# An antibody against phosphonoacetate hydrolase, residue by residue

Let's begin with a phenylalanine. It sits on a strand of our target, phosphonoacetate hydrolase from Pseudomonadota, near a loop rich in lysine and serine, and an antibody Fv reaches across both. Every structure and binding effect here is computed rather than measured, so any of them may be mistaken.

The target, possibly a single domain of the protein: MPDADSSRQIRDSAGNVLQDGDTVTVIKDLKVKGSSFVVKIGTKVKNIRLVEGDHDIDCKIDGFGAMSLKSEFVRKVQD

The starting antibody: VH: QVQLVESGGGLIQPGGSLRLSCAVSGFSIEDYAVTWVRQAPGKGLEWVSVILWNGNTKYADSVVGRFTISRDNSKNTLYLQMNSLRAEDTAVYYCASLYYDKKTGIAIIYWGQGTLVTVSS VL: DIQMTQSPSTLSASVGDRVTITCRASQSIDDELAWYQQKPGKAPKLLIYDADTLHSGVPSRFSGSGSGTEFTLTISSLQPDDFATYYCQQISSSGILTFGQGTKVDIK

Computed backbone of the complex, before any changes:
Amino acid sequence: MPDADSSRQIRDSAGNVLQDGDTVTVIKDLKVKGSSFVVKIGTKVKNIRLVEGDHDIDCKIDGFGAMSLKSEFVRKVQD
Amino acid sequence: QVQLVESGGGLIQPGGSLRLSCAVSGFSIEDYAVTWVRQAPGKGLEWVSVILWNGNTKYADSVVGRFTISRDNSKNTLYLQMNSLRAEDTAVYYCASLYYDKKTGIAIIYWGQGTLVTVSS
Amino acid sequence: DIQMTQSPSTLSASVGDRVTITCRASQSIDDELAWYQQKPGKAPKLLIYDADTLHSGVPSRFSGSGSGTEFTLTISSLQPDDFATYYCQQISSSGILTFGQGTKVDIK
Repeated sequence: MPDADSSRQIRDSAGNVLQDGDTVTVIKDLKVKGSSFVVKIGTKVKNIRLVEGDHDIDCKIDGFGAMSLKSEFVRKVQD
Repeated sequence: QVQLVESGGGLIQPGGSLRLSCAVSGFSIEDYAVTWVRQAPGKGLEWVSVILWNGNTKYADSVVGRFTISRDNSKNTLYLQMNSLRAEDTAVYYCASLYYDKKTGIAIIYWGQGTLVTVSS
Repeated sequence: DIQMTQSPSTLSASVGDRVTITCRASQSIDDELAWYQQKPGKAPKLLIYDADTLHSGVPSRFSGSGSGTEFTLTISSLQPDDFATYYCQQISSSGILTFGQGTKVDIK
């Protein structure tokens, strides 16, 4: 069995398994709490890093910088 | 704690040059958009320039071609090179940066205390 | 880009007064608006983020409301420490900060 049996799998909004280094798109406008910044639907986010917690994706957003996203609000971009 | 400290302000004649620095502690500036904002005496806040996490830069029309924003990630320091200074560049210059606190999920802008640039004959 | 217009530019008020400051965005920014207080010689201090959420340590006499294009900052009972200039602020998707022109609250 693959390593998925021994660890938590993180899946996008469509159920695709996510991995470090994947590219995703944001599937709805996402408000960044505290700032006057919104990540717009369709934004591509490259080179994600999976982490533990409520927000399971660390990434960098153009115009903003480093932040975290929930995997349920993204869609994996297939090669 | 997050702290931003500007330096390098002073009195300069029109046409002169000056370099501002902003030393940042508490987070890595290479991960965020880091910004210069200025405030002329008795006036409002005016955005000047930003350097994005990916190194891209943007400038207000009033300073493009004369000012250069840069950073030294190894020193965690933001710079503003100001050339061809004019009287209307007289202002307190603040550095400011977003910082996303992963513990709270909240991003706010942190400000330095500012450094005064006076351009006068 | 988005323009932010504050009103009034100045107002005179007495301790105990209810003060309301308005900010209008040139296009919808949902609730992505911040309010700052600034005193002479000091950096801006965050009061409200996300239009209506009080920043930690800010007195409860401050409140914010609005969404879309119209926003208000209210001080329910003005205190001596509240005489200052107030700015609304948003950040564009390209990382540019945009400020209102400011509202100076002076003692009457």

Numbering runs sequentially along each chain. I call antibody residues heavy or light, and all others belong to the target. Our phenylalanine is F64, and heavy L98, Y100 and A107 gather around it. The loop, K31 to V38, meets both antibody chains. Each variant is built on the best design so far, the current lead, and compared with it.

## The heavy chain around K33 and A66

Take heavy G105Y, in CDR-H3, where the glycine only grazes target K33. This variant comes out behind in the prediction. It has no reliable pose, so we can only suppose that the loop needs glycine's flexibility or lacks room for a ring.

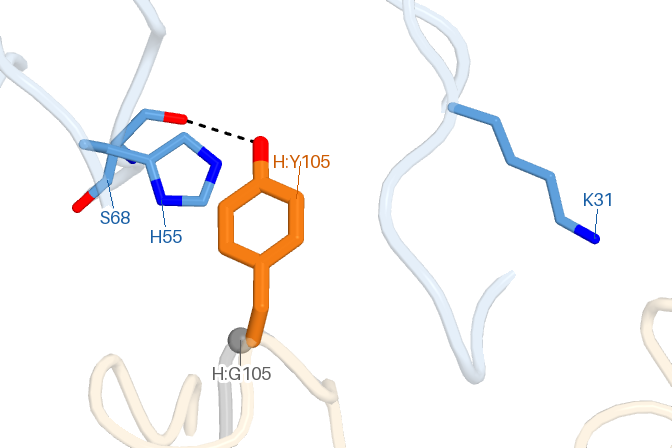
Heavy G105Y, with the old residue in gray, the new one in orange, and target K31, H55 and S68 in blue. In every panel, a dashed line is a polar contact in that particular model; the text goes by what most predictions agree on, which may be fewer bonds.

Heavy G105W puts tryptophan in place of that same glycine beside K33. The prediction leaves it far behind the current lead. Again the pose is uncertain, but the larger ring doing more harm would fit a shortage of space.

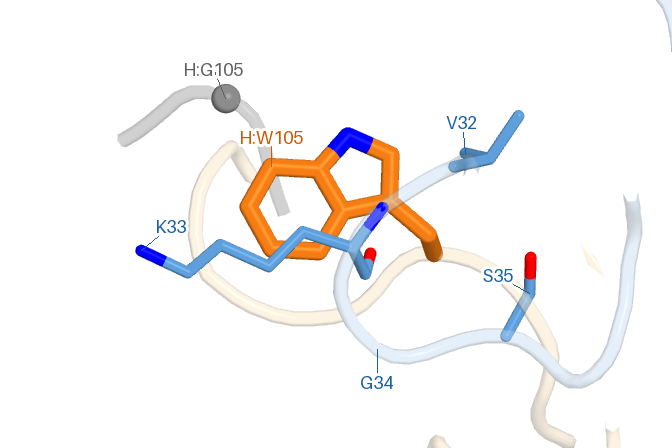
Heavy G105W laid onto the earlier pose, beside target V32, K33, G34 and S35.

Over in CDR-H1, heavy Y32D replaces a tyrosine that rests against target A66. It comes out far behind in the prediction, with no trustworthy placement. A short, charged aspartate probably cannot supply the ring's broad packing surface.

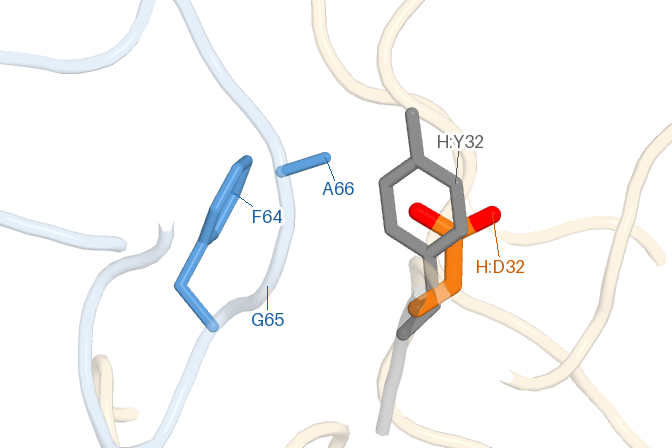
Heavy Y32D superimposed on the earlier pose, with target F64, G65 and A66.

## Between S36 and the F64 strand

Now consider light Q89D in CDR-L3, where glutamine just brushes target S36. The prediction is about level, and the substitution is not kept. Aspartate finds no steady partner on the target. Elsewhere, heavy Y100 gains packing on V32 and light S93 on F37, while heavy A33 loses its backbone hydrogen bond with F64 and heavy W53 lets go of I61. These changes may cancel.

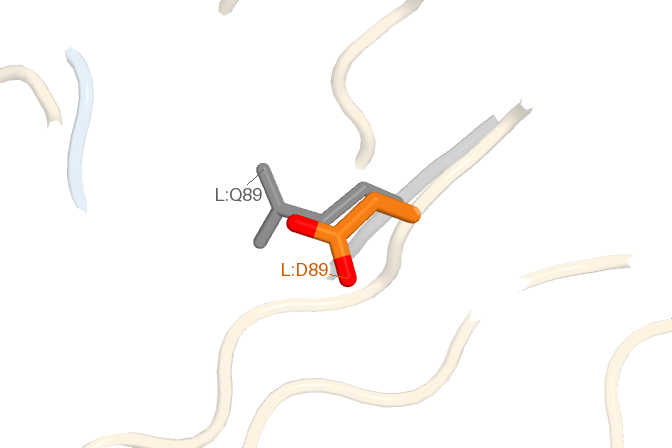
Light Q89D, with the old antibody laid onto the new pose and no target residue near enough to draw.

Heavy Y100I changes a CDR-H3 tyrosine that lies across target F64, M67 and S68. This one falls far behind in the prediction, and no dependable pose emerges. Isoleucine is hydrophobic, so greasiness alone seems insufficient here.

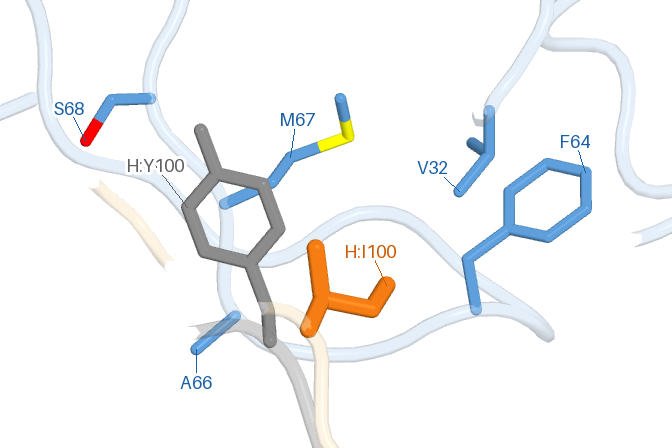
Heavy Y100I among target V32, F64, A66, M67 and S68.

Next, heavy G105W, at the glycine near K33, is paired with light E32T in CDR-L1. That glutamate packs against target K31, S36 and V38 and hydrogen-bonds with S36 and F37. In the prediction, the pair comes out behind. The setback is smaller than with tryptophan alone, so threonine may soften it, but without a credible pose we cannot say how.

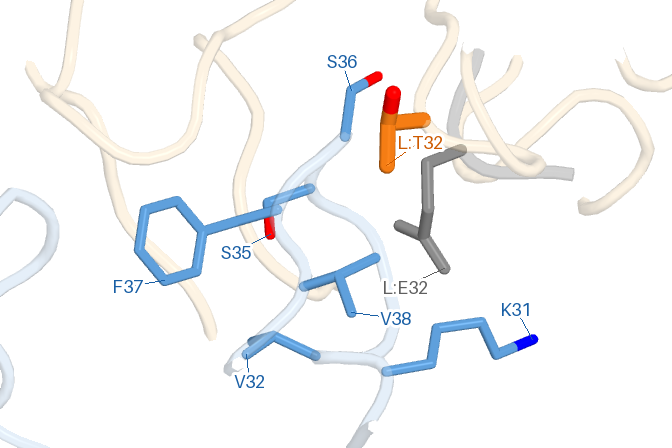
Light E32T laid onto the earlier pose, with target K31, V32 and S35 through V38.

Another pair combines heavy Y32K, at the tyrosine against A66, with light G95E, at a CDR-L3 glycine that skims target G63. Together they land far behind in the prediction. Neither new side chain can be placed reliably. Losing the ring is a plausible cause, though we cannot separate the two substitutions.

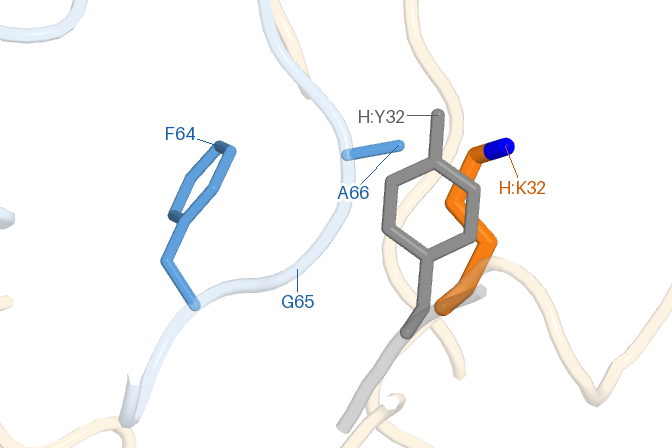
Heavy Y32K overlaid on the earlier pose, next to target F64, G65 and A66.

With heavy Y100A, the tyrosine covering F64, M67 and S68 becomes alanine. The variant comes out far behind in the prediction, its pose unresolved. Taken with isoleucine, this suggests that the position needs tyrosine's reach and flat face.

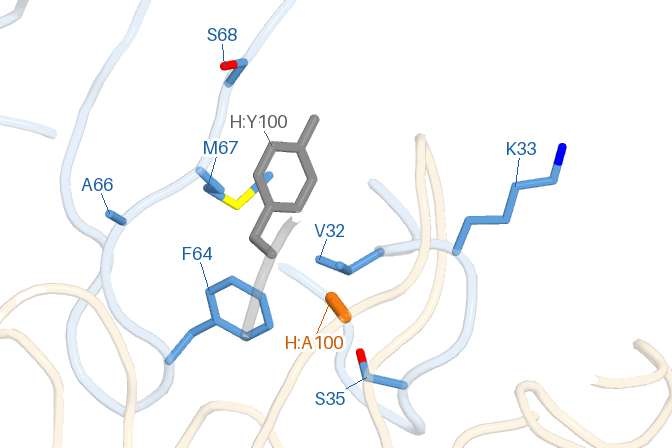
Heavy Y100A on the earlier pose, with target residues including F64, M67 and S68.

## Around G63 and G65

Light S93L alters a CDR-L3 serine in glancing contact with target F37, D62 and G63. It comes out roughly even in the prediction, so the starting antibody remains the current lead. Leucine does settle against F37, and heavy Y100 reaches V32. But the heavy A33 bond with F64 disappears, as does packing by heavy I108 on G34 and light E32 on V38. The local gain is apparently paid for elsewhere.

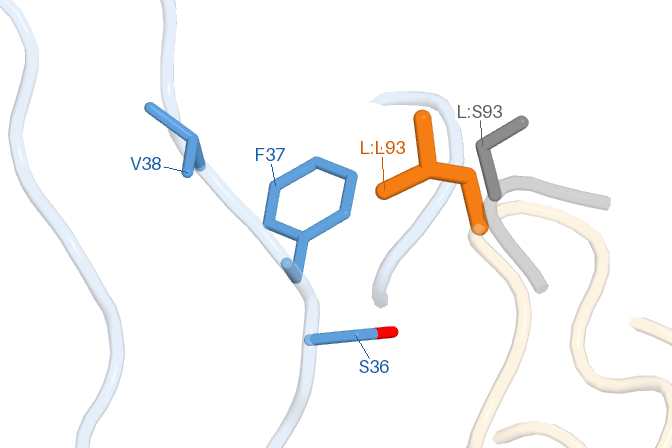
Light S93L near target S36, F37 and V38, with the old antibody laid onto the new pose.

In CDR-H2, heavy L52H replaces a leucine that only just reaches target G63. This variant comes out far ahead in the prediction and becomes the current lead. Yet histidine's contact with G63 is equally faint, and the visible changes are in the light chain. Light E32 gains a salt bridge to K40 and leaves S36, light D50 gains a backbone hydrogen bond with S36 and leaves K33, and light D30 approaches the like-charged D29. The antibody may be seated differently, but the contacts at the substituted position don't explain the gain.

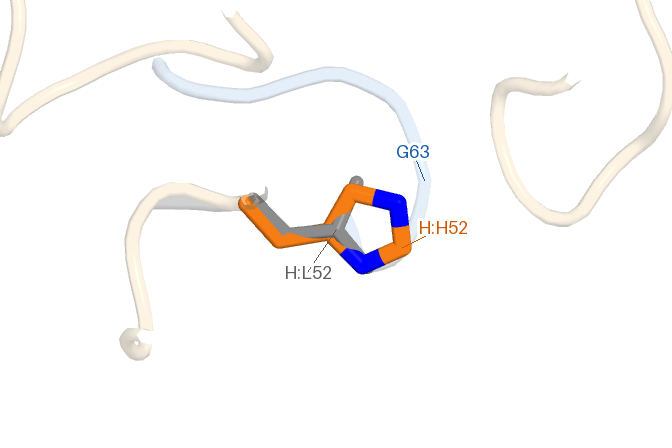
Heavy L52H beside target G63.

Carrying that histidine forward, we come to heavy Y32E, where the tyrosine now lies against both G65 and A66. The prediction puts it far behind, with no reliable pose. Glutamate is longer than aspartate, but seemingly no closer to replacing the ring.

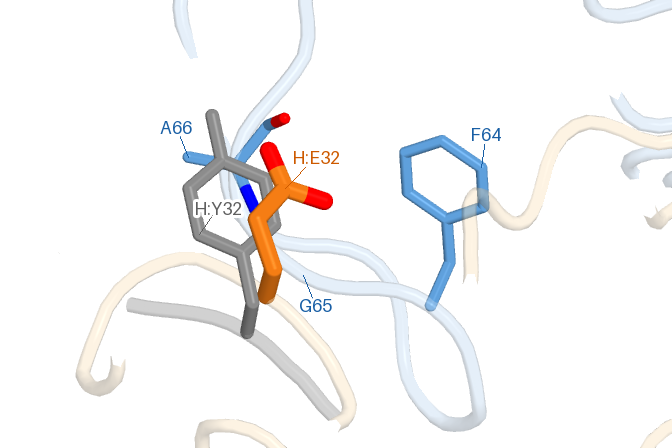
Heavy Y32E placed on the earlier pose, facing target F64, G65 and A66.

Heavy Y32Q exchanges the same tyrosine, over G65 and A66, for a neutral amide. It too comes out far behind in the prediction. Glutamine hydrogen-bonds to the A66 backbone, but the ring's packing is gone. So are the light E32 bridge to K40 and the light Y49 contact with K33, although light D30 is no longer close to D29. Since even an uncharged replacement suffers, lost aromatic packing is the likeliest common cause.

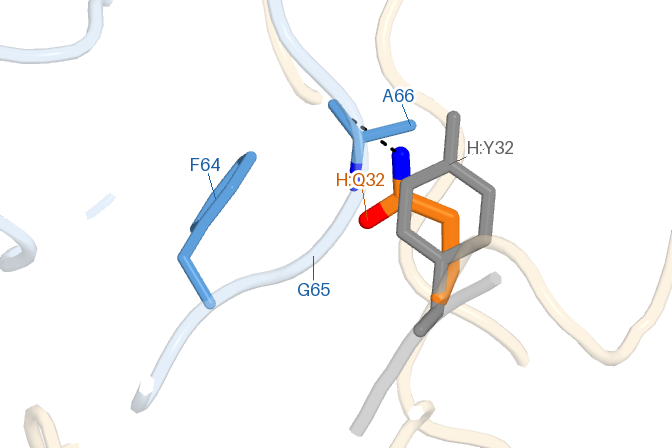
Heavy Y32Q with target F64, G65 and A66.

## The loop from K31 to S36

Heavy A107G arrives together with light D31S. The CDR-H3 alanine touches F64 and pairs its backbone with those of target K33 and S35, while the CDR-L1 aspartate forms a salt bridge with target K31. The pair comes out ahead in the prediction, and both join the current lead. Glycine keeps backbone bonds with K33 and S35 but gives up F64, and serine merely grazes K31. Meanwhile heavy Y32 gains packing on F64, light Y49 on S35, and light D50 on K31, though it loses its bond with S36. Smaller side chains may let neighbours close in, but neither substitution can take the credit alone.

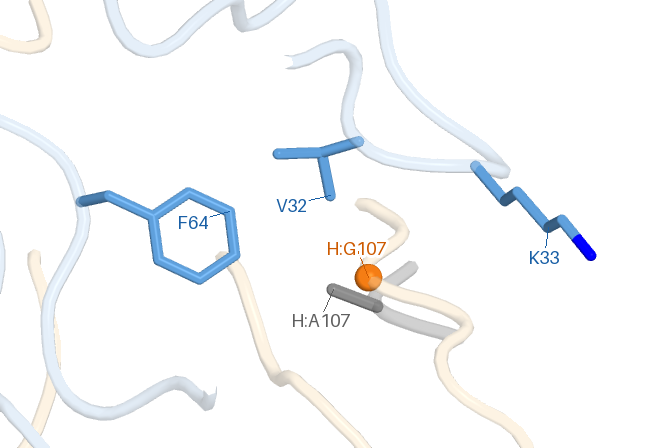
Heavy A107G near target V32, K33 and F64.

Next door, heavy I108K changes an isoleucine lying against target G34. The prediction places it ahead, making it the current lead. Lysine keeps the G34 contact, and light I91 picks up packing on S36. No new salt bridge appears. Perhaps lysine's hydrocarbon stem does the packing while its charged tip suits the solvent.

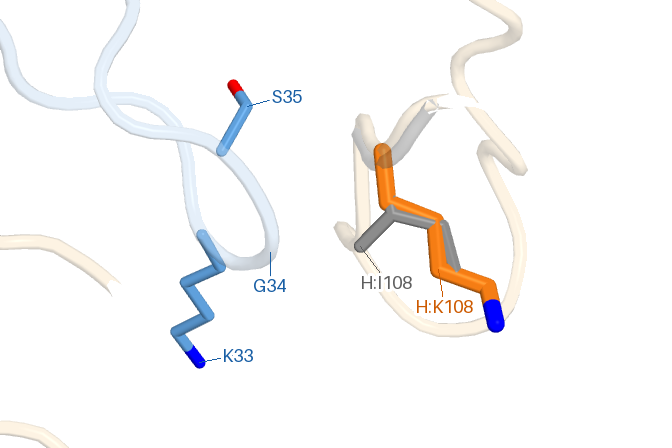
Heavy I108K alongside target K33, G34 and S35.

Light L33N, in CDR-L1, replaces a leucine whose backbone hydrogen-bonds to target S36. The prediction is essentially unchanged, and leucine stays. Asparagine retains only a faint touch on S36, suggesting that this particular bond contributes little.

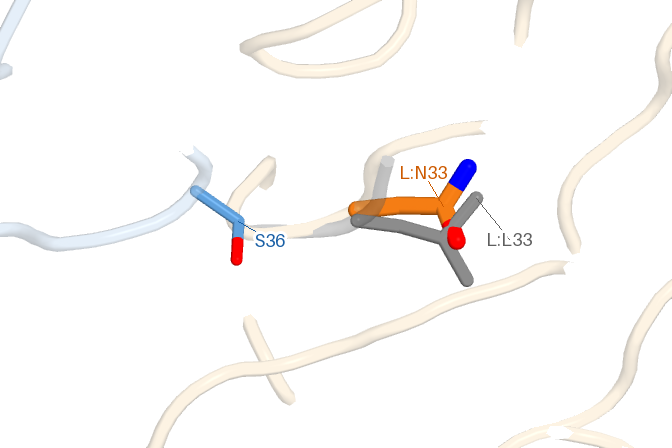
Light L33N next to target S36.

## The interface as a whole

The best design carries heavy L52H, A107G and I108K with light D31S, and it comes out far ahead of the start in the prediction, with a confidently modelled interface.

Its sequence: VH: QVQLVESGGGLIQPGGSLRLSCAVSGFSIEDYAVTWVRQAPGKGLEWVSVIHWNGNTKYADSVVGRFTISRDNSKNTLYLQMNSLRAEDTAVYYCASLYYDKKTGIGKIYWGQGTLVTVSS VL: DIQMTQSPSTLSASVGDRVTITCRASQSIDSELAWYQQKPGKAPKLLIYDADTLHSGVPSRFSGSGSGTEFTLTISSLQPDDFATYYCQQISSSGILTFGQGTKVDIK

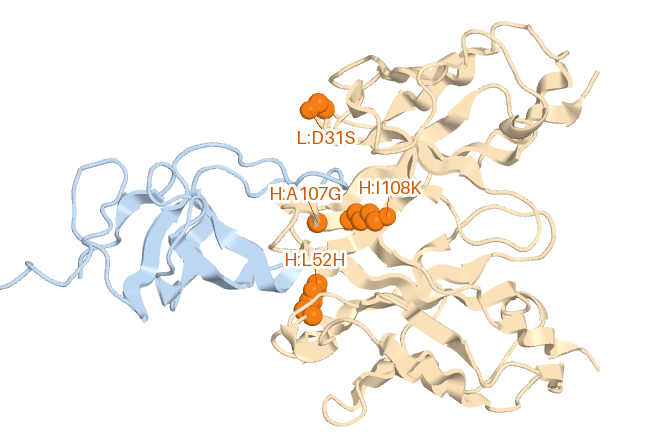
The whole final complex, with the target in pale blue, the antibody in pale orange, and side chains that differ from the start as orange spheres.

So what does this target want? Along the F64 strand, the predictions favor tyrosines at heavy 32 and 100, covering F64 through S68. Heavy W53 against K60 and I61 and the salt bridges from heavy D31 to K60 and heavy K102 to D58 support that patch in the model, though none of these residues is varied. Near G63, histidine is strongly favored over leucine at heavy 52, for unclear reasons.

Along the target loop, the favored design offers backbone hydrogen bonds, glycine at heavy 107 together with serine at light 31, and lysine at heavy 108. Light Y49 and I91 supply packing, while the acidic light D30, E32 and D50 meet target K40 and K31.

The predictions argue against bulky rings at heavy 105, charged or amide replacements at heavy 32, and smaller aliphatic side chains at heavy 100. They favor keeping broad aromatic faces against the strand and leaving CDR-H3 its glycine beside the loop.